Reading a Predicted Interface: A Binder for a Staphylococcal PD(D/E)XK Endonuclease Domain

Target, a PD(D/E)XK endonuclease domain-containing protein from Staphylococcaceae: MASYQTSKGTTSELIAQELLTSKGFSVHTPISDESYDLIAHENGTRVSFRVQVKTLQVRTDRENALVVKAVKSNGRPYTVDEVDYILAVDLDNTTGYLVENTGQKEYWSKDYETAERKWSKLSFGTNEYGDVV
Starting binder, a minibinder of 68 residues: SRFYDAPSRLAERLYNLFLREYPGDSEENKKKKKEMDKLYDEAKDEIKKKASEEEVLSIIRKMVRVIQ

Every structure and every outcome below is a structure prediction model's opinion of the interface, computed and not measured at the bench.

The site on the target is built mostly from helical residues, Tyr4 through Lys23, joined by a loop at Leu91 to Asn93, the strand residue Thr94, and a loop around Phe124. It offers greasy surface (Leu14, Ile15, Phe124), polar groups (Ser7, Thr10, Thr11, Gln17) and one prominent negative charge, Glu18. The binder's first helix supplies most of the contacts. Its Leu10 sits against target Leu14, Ile15, Glu18 and Phe124, while its Arg9 and Arg13 both form salt bridges with Glu18. The third helix adds Leu57, Arg61 and Val64. The starting binder is the first working design, and each variant is compared with the working design of its moment.

Q: The first variant carries S26T. Binder Ser26 lies in the loop after the first helix and only grazes target Met1. Is binding to the target diminished in the S26T variant?
A: No, predicted binding is essentially undiminished, and the working design stays as it is. Thr26 makes a fuller contact with Met1, but one added methyl group at the rim probably offers little to gain.

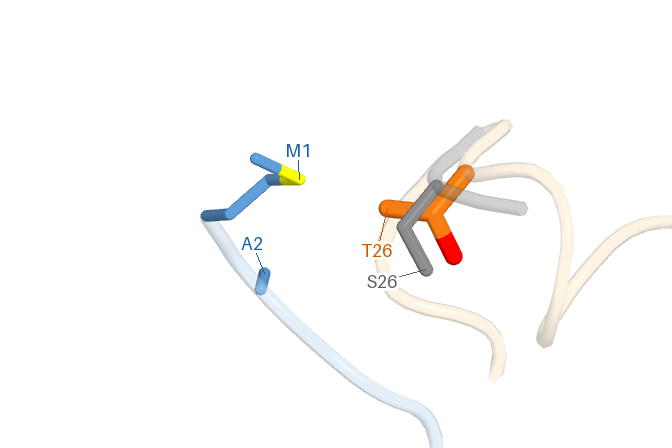
Close-up of S26T beside target Met1 and Ala2, with the old side chain in gray, the new one in orange and the target's residues in blue. The close-ups each come from a single predicted structure, whose polar contacts are dashed; only those that persist from model to model count as bonds in the text.

Q: Binder Arg13, in the first helix, lies against target Leu14, hydrogen-bonds to Gln17 and pairs with Glu18. Classify the effect of R13K on interface affinity: enhancing, neutral, or detrimental?
A: Detrimental, by prediction, so Arg13 stays. Lys13 keeps the Leu14 contact and the salt bridge but loses the hydrogen bond to Gln17. Lysine has the charge but fewer hydrogen-bonding groups than arginine, which likely accounts for the loss. Binder Gln68 also lets go of target Leu91.

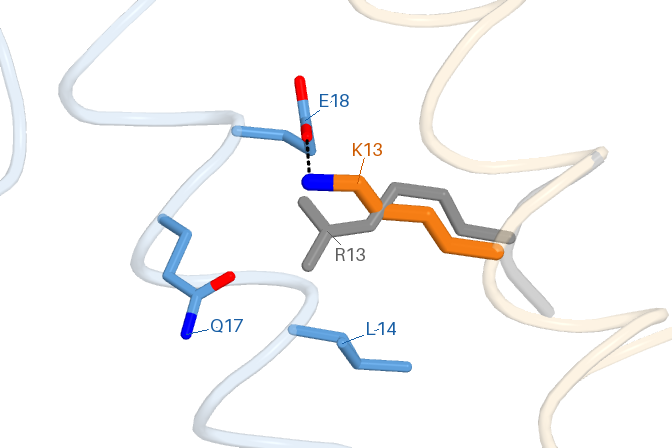
Close-up of R13K with target Leu14, Gln17 and Glu18.

Q: The next variant combines L14T, in the first helix, with S26F, in the loop. Binder Leu14 lightly touches target Thr11 and Leu14; Ser26 grazes Met1. Tell me plainly whether L14T with S26F helps or harms the binder's binding.
A: Harms, the model predicts, and neither mutation is kept. Thr14 retains only a faint touch on target Leu14, and Phe26 has no lasting contact. The whole pose shifts: binder Leu10 loses target Leu14, while binder Glu53 gains a hydrogen bond to the backbone of Thr126. Threonine is smaller and more polar than leucine, a plausible weakness beside a greasy neighbor, but the pair cannot be separated here.

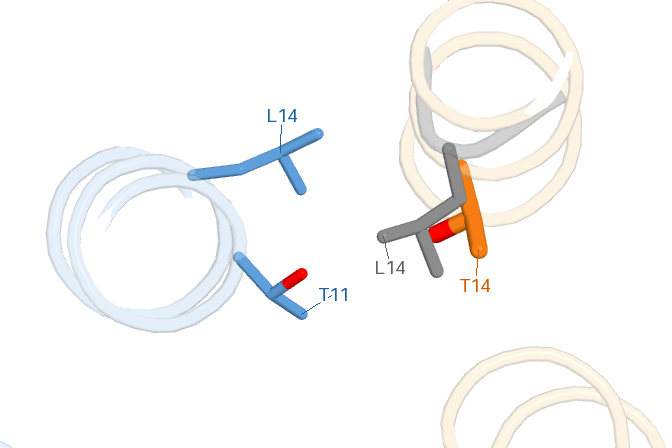
Close-up of L14T with target Thr11 and Leu14.

Q: Two first-helix mutations come together, A6D and R9L. Binder Ala6 rests on target Phe124, and Arg9 both contacts Glu18 and forms a salt bridge with it. Is binding to the target diminished in the A6D, R9L variant?
A: Yes, predicted binding is diminished, and the working design is unchanged. Asp6 leaves Phe124 and hovers near Glu18 and Ser22; Leu9 still touches Glu18 but cannot pair with its charge. Binder Leu10 loses target Leu14 and Ile15, and Arg61 loses its hydrogen bond to the backbone of Asn93, although binder Leu14 gains contact with target Leu14. Together the mutations remove a positive charge and add a negative one near an acidic residue, a likely cause, though their shares are unknown.

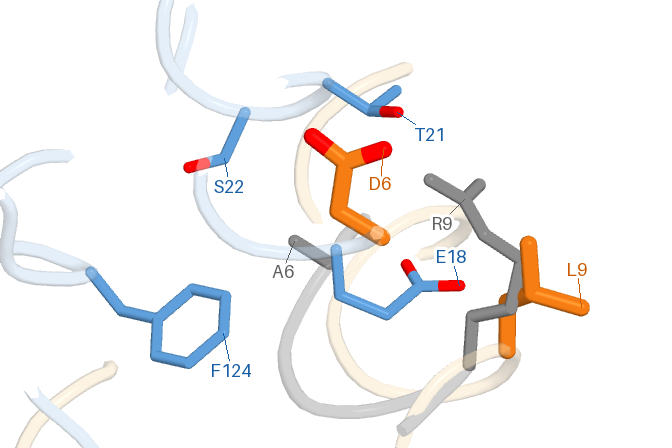
Close-up of A6D and R9L with target Glu18, Thr21, Ser22 and Phe124.

Q: Now L14R is tried alone. Binder Leu14 has only light contacts, with target Thr11 and Leu14. Classify the effect of L14R on interface affinity: enhancing, neutral, or detrimental?
A: Strongly detrimental, as predicted, and Leu14 remains. The model no longer settles on a dependable placement of the binder, so no new contacts can be read. A long, charged side chain is probably a poor fit beside target Leu14, even where the original leucine touches little.

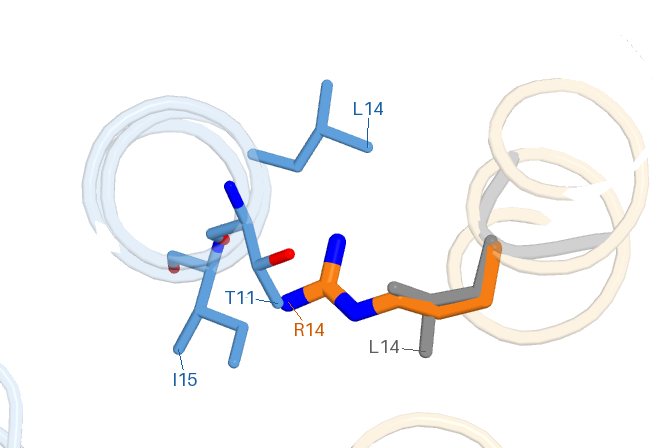
Close-up of L14R, the variant laid onto the earlier design's pose, with target Thr11, Leu14 and Ile15.

Q: This variant pairs E21Y, late in the first helix, with Q68F, at the binder's last residue. Glu21 lies against target Tyr4; Gln68 touches Lys8 and Leu91. Tell me plainly whether E21Y with Q68F helps or harms the binder's binding.
A: Harms, in the model's prediction, and both mutations are dropped. Yet the contacts look richer: Tyr21 meets target Ala2 and Ser7, and Phe68 reaches Tyr4, Ser7, Lys8, Thr11 and Leu91. The contacts do not explain the result, a reminder that more touching is not always better.

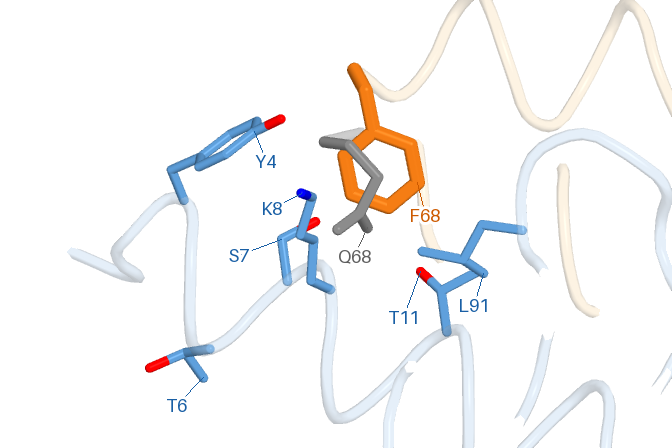
Close-up of Q68F with target Tyr4, Thr6, Ser7, Lys8, Thr11 and Leu91.

Q: Binder Tyr22, in the loop just after the first helix, brushes target Tyr4. Is binding to the target diminished in the Y22M variant?
A: No, it is predicted to be about the same, and Tyr22 stays in the working design. Met22 has no steady contact with the target. Since the tyrosine was doing little in this pose, there was probably little to lose.

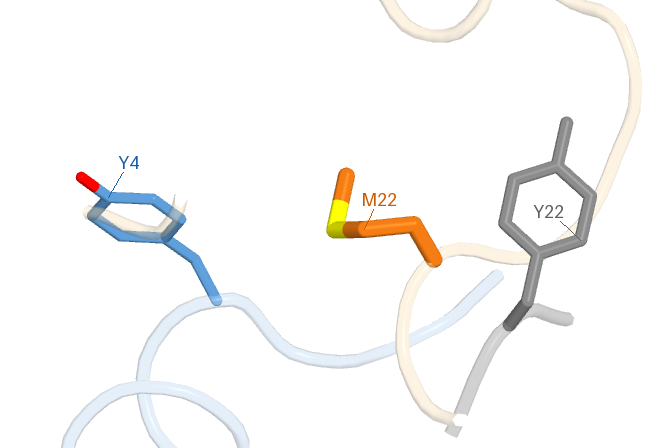
Close-up of Y22M with target Tyr4.

Q: Next come L17V, in the first helix, and D25W, in the following loop. Binder Leu17 contacts target Thr6, Thr10 and Leu14; Asp25 just reaches Met1. Classify the effect of L17V with D25W on interface affinity: enhancing, neutral, or detrimental?
A: Detrimental, by prediction, and neither is carried forward. Val17 keeps Thr10 and Leu14 but loses Thr6, as might be expected of a shorter side chain, while Trp25 finds no steady partner. The variant does not show which mutation costs more.

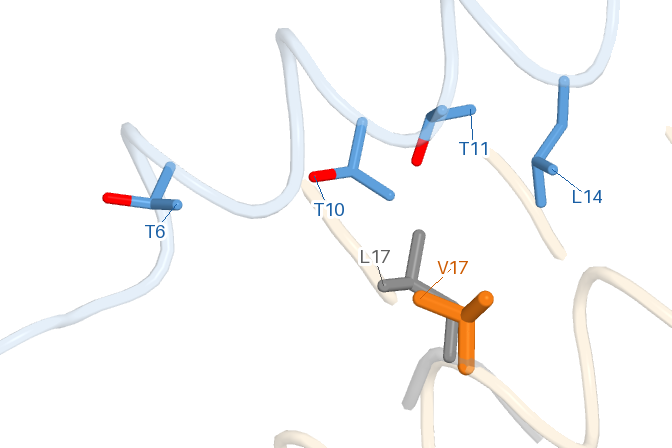
Close-up of L17V with target Thr6, Thr10, Thr11 and Leu14.

Q: Binder Phe18, in the first helix, lies against target Tyr4. Tell me plainly whether F18I helps or harms the binder's binding.
A: Helps, the model predicts, and F18I joins the working design. Ile18 makes no steady contact with the target, and Arg61 loses its hydrogen bond to the backbone of Asn93. Binder Phe3, however, now rests on target Phe124. That aromatic contact may contribute, but the contact changes as a whole do not clearly explain the gain.

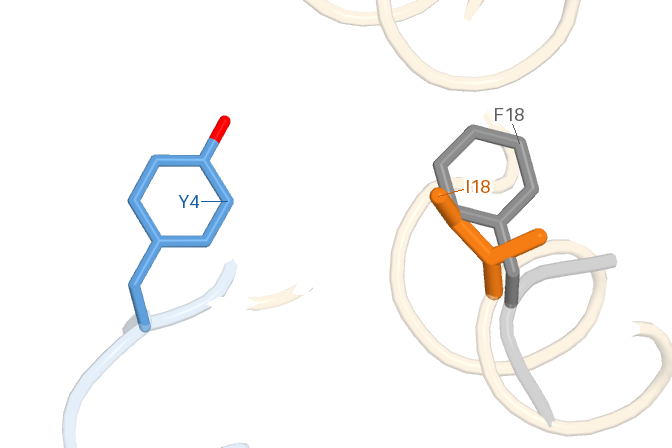
Close-up of F18I with target Tyr4.

Q: With Ile18 in place, R13K is tested again. Binder Arg13 still contacts target Leu14, hydrogen-bonds to Gln17 and pairs with Glu18. Is binding to the target diminished in the R13K variant?
A: Yes, diminished again by prediction, and Arg13 is retained. Lys13 once more keeps Leu14 and the salt bridge but not the hydrogen bond to Gln17. The same loss in two backgrounds strengthens the inference that charge alone is not enough here.

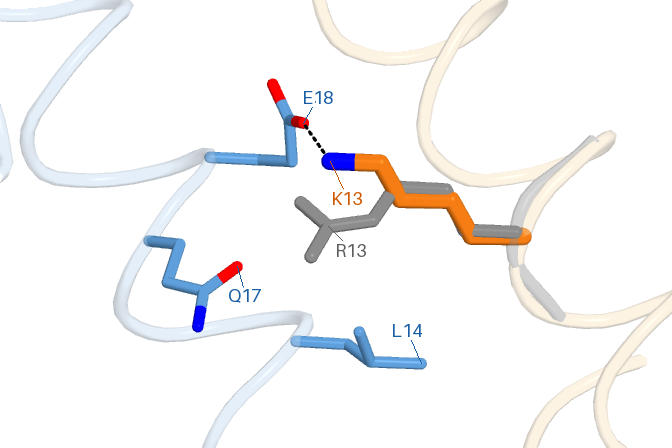
Close-up of R13K, in the design carrying Ile18, with target Leu14, Gln17 and Glu18.

Q: Binder Leu17 now touches target Thr10 and Leu14. Classify the effect of L17H on interface affinity: enhancing, neutral, or detrimental?
A: Neutral, as predicted, so the working design keeps Leu17. His17 hydrogen-bonds to both the side chain and the backbone of target Ser7, and still touches Thr10, but gives up Leu14. Polar gains and a lost greasy contact may roughly cancel.

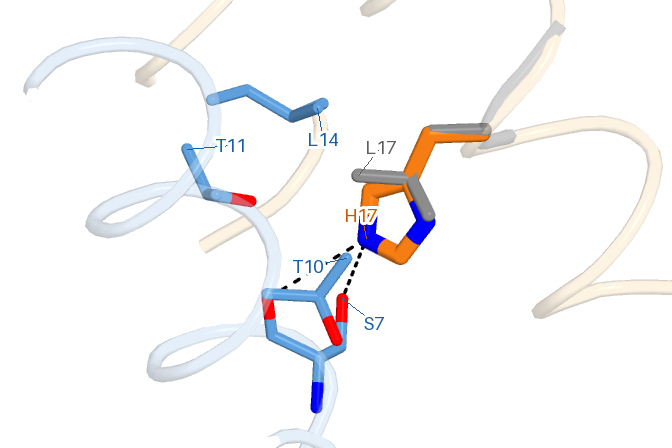
Close-up of L17H with target Ser7, Thr10, Thr11 and Leu14.

Q: L17H returns, this time with P7L. Binder Pro7, in the first helix, has no steady contact with the target, while Leu17 touches Thr10 and Leu14. Tell me plainly whether P7L with L17H helps or harms the binder's binding.
A: Helps, by prediction, and both mutations enter the working design beside F18I. Leu7 now rests on target Phe124, and His17 hydrogen-bonds to Ser7 and Thr11. Binder Arg2 meets Ser22, Tyr22 hydrogen-bonds to Ser7, and Arg61 regains the backbone of Asn93; Ala6 loses Phe124. L17H alone made no clear difference, so the gain seems to need P7L, perhaps through its greasy contact, though P7L is not tested alone.

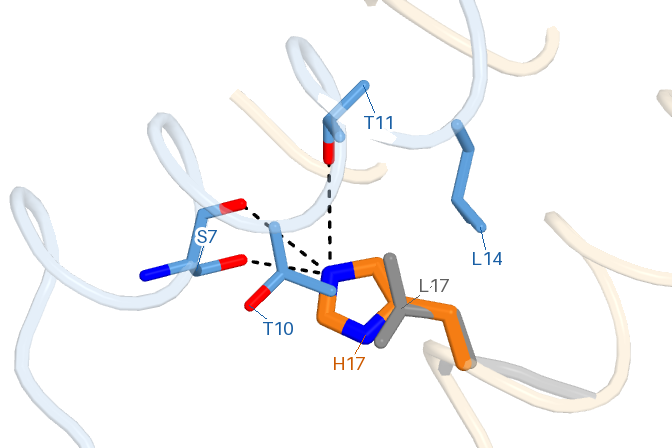
Close-up of L17H, in the variant that also carries P7L, with target Ser7, Thr10, Thr11 and Leu14.

Q: Here L10A, in the first helix, is joined by R61Q, in the third. Binder Leu10 lies against target Leu14, Ile15, Glu18 and Phe124; Arg61 contacts Asn93 and Thr94 and hydrogen-bonds to Thr94 and the backbone of Asn93. Is binding to the target diminished in the L10A, R61Q variant?
A: Yes, predicted binding is diminished, and both original residues stay. Ala10 only skims Leu14 and Glu18, whereas Gln61 keeps both hydrogen bonds but loses its packing against Asn93. Binder Val64 also loses Ile15, though binder Leu14 gains target Leu14. The small alanine leaves much greasy surface uncovered, a likely part of the cost, but the pair is not separated.

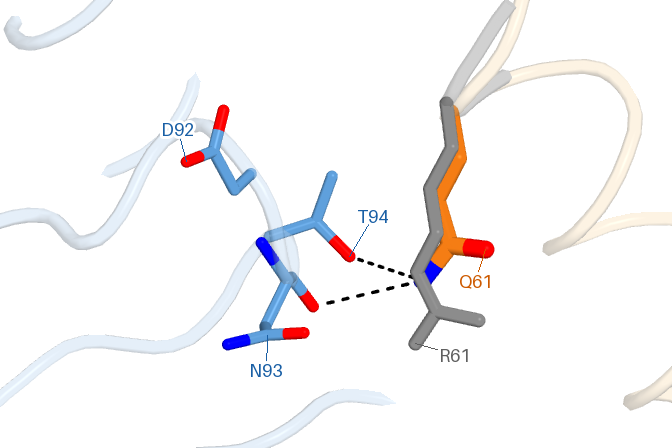
Close-up of R61Q with target Asp92, Asn93 and Thr94.

Q: Two first-helix arginines change at once, through R2G and R13Y. Binder Arg2 touches target Ser22; Arg13 contacts Leu14, hydrogen-bonds to Gln17 and pairs with Glu18. Classify the effect of R2G with R13Y on interface affinity: enhancing, neutral, or detrimental?
A: Strongly detrimental, the model predicts, and neither is kept. No trustworthy pose remains from which to read contacts. Tyrosine cannot replace arginine's positive charge opposite Glu18, which probably matters, but R2G may share the blame.

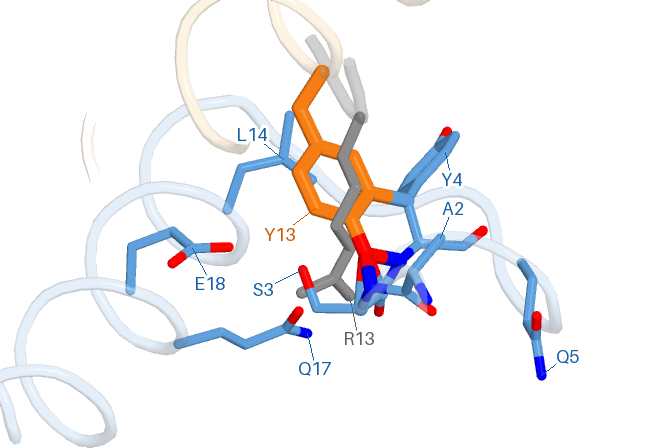
Close-up of R13Y with target Ala2, Ser3, Tyr4, Gln5, Leu14, Gln17 and Glu18.

Q: L10G and L14F fall on the same helix. Binder Leu10 covers target Leu14, Ile15, Glu18 and Phe124, while binder Leu14 lightly touches Thr11 and Leu14. Tell me plainly whether L10G with L14F helps or harms the binder's binding.
A: Harms, and severely, by prediction; both leucines remain. The binder's placement becomes too uncertain to assign contacts. Glycine has no side chain to cover the greasy patch, a likely problem, though the bulkier Phe14 could contribute too.

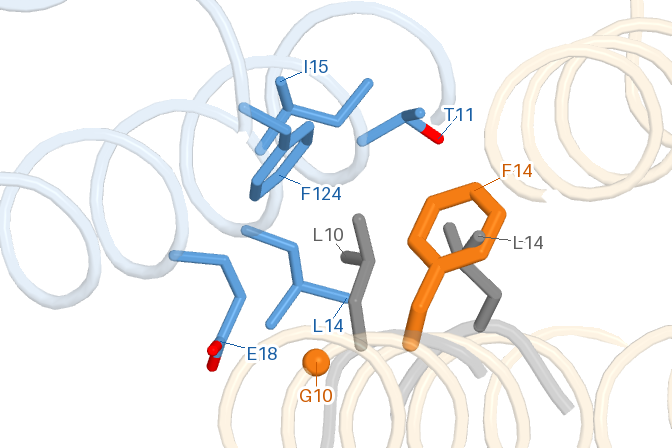
Close-up of L10G and L14F with target Thr11, Leu14, Ile15, Glu18 and Phe124.

Q: Binder Glu21, late in the first helix, now only grazes target Ala2. Is binding to the target diminished in the E21V variant?
A: No, it is predicted to be much the same, and Glu21 stays. Val21 gains contact with Ser7, but His17 no longer rests on Ser7 and Tyr22 loses its hydrogen bond to it. These modest exchanges may offset one another.

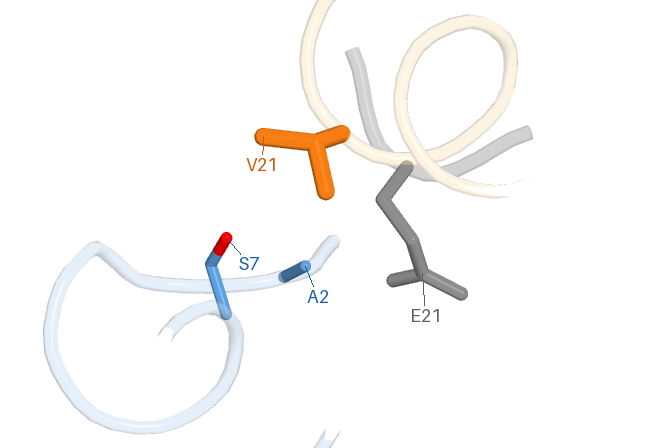
Close-up of E21V with target Ala2 and Ser7.

Q: L10F is combined with Q68R at the binder's end. Leu10 touches target Leu14, Ile15, Glu18 and Phe124; Gln68 touches Leu91. Classify the effect of L10F with Q68R on interface affinity: enhancing, neutral, or detrimental?
A: Strongly detrimental, as predicted, and the working design is unchanged. The model offers no pose firm enough to interpret. Phenylalanine is greasy but bulkier than leucine, so it may not fit the same space; Q68R remains a possible contributor.

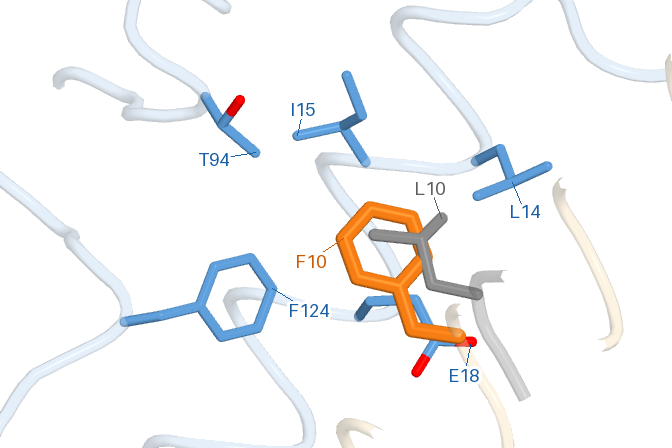
Close-up of L10F with target Leu14, Ile15, Glu18, Thr94 and Phe124.

Q: This variant joins Y22W, in the loop, to I60K, in the third helix. Binder Tyr22 now contacts target Ser7 and hydrogen-bonds to it; Ile60 barely reaches Thr94. Tell me plainly whether Y22W with I60K helps or harms the binder's binding.
A: Harms, by a wide margin in the prediction, and neither is adopted. Again no reliable pose survives. Swapping greasy isoleucine for charged lysine is a plausible cause, as is the larger Trp22, and the variant cannot tell them apart.

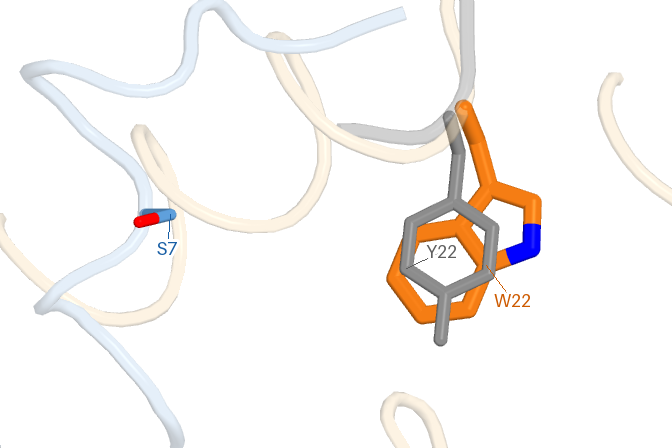
Close-up of Y22W with target Ser7.

The best design is therefore the starting binder with P7L, L17H and F18I, and it is predicted to bind far better than the start.
Final binder: SRFYDALSRLAERLYNHILREYPGDSEENKKKKKEMDKLYDEAKDEIKKKASEEEVLSIIRKMVRVIQ

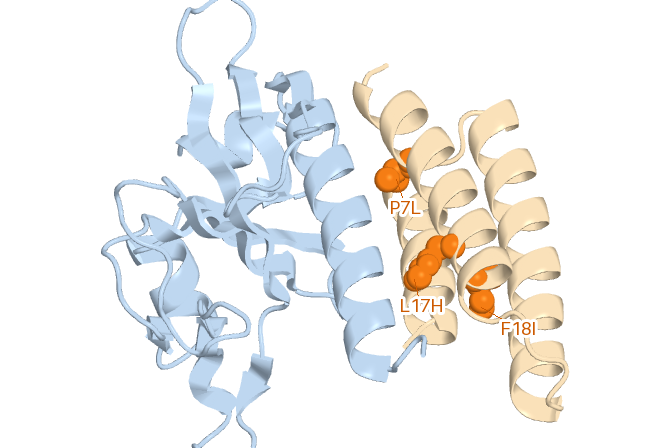
The whole final complex, target in pale blue and binder in pale orange, with the side chains that differ from the start as orange spheres.

What does this target want from a binder? The predictions favor a first helix that is greasy in the middle and positively charged beside Glu18. Position 10 carries the center: leucine covers target Leu14, Ile15 and Phe124, and alanine, glycine and phenylalanine all fare worse, though always alongside another mutation. Position 14 also favors leucine; arginine alone is heavily penalized, and threonine and phenylalanine appear only in losing pairs. Position 13 wants arginine specifically, since lysine loses twice on its own. Arginine at position 9 offers a second salt bridge to Glu18, but its importance is tested only together with A6D.

Around this core, leucine at position 7 can meet Phe124, and histidine at position 17 can hydrogen-bond to Ser7 and Thr11, a combination that is favored although histidine alone is neutral. Isoleucine is preferred to phenylalanine at position 18 for reasons the contacts leave open. Arginine at position 61 links the third helix to Asn93 and Thr94, and its replacement is tested only beside L10A. Positions 21 and 26 tolerate small changes, and position 22 accepted methionine before its tyrosine bonded to Ser7. Best avoided are a charge at position 14, lost greasy cover at position 10, and the assumption that extra contacts alone mean a stronger predicted interface.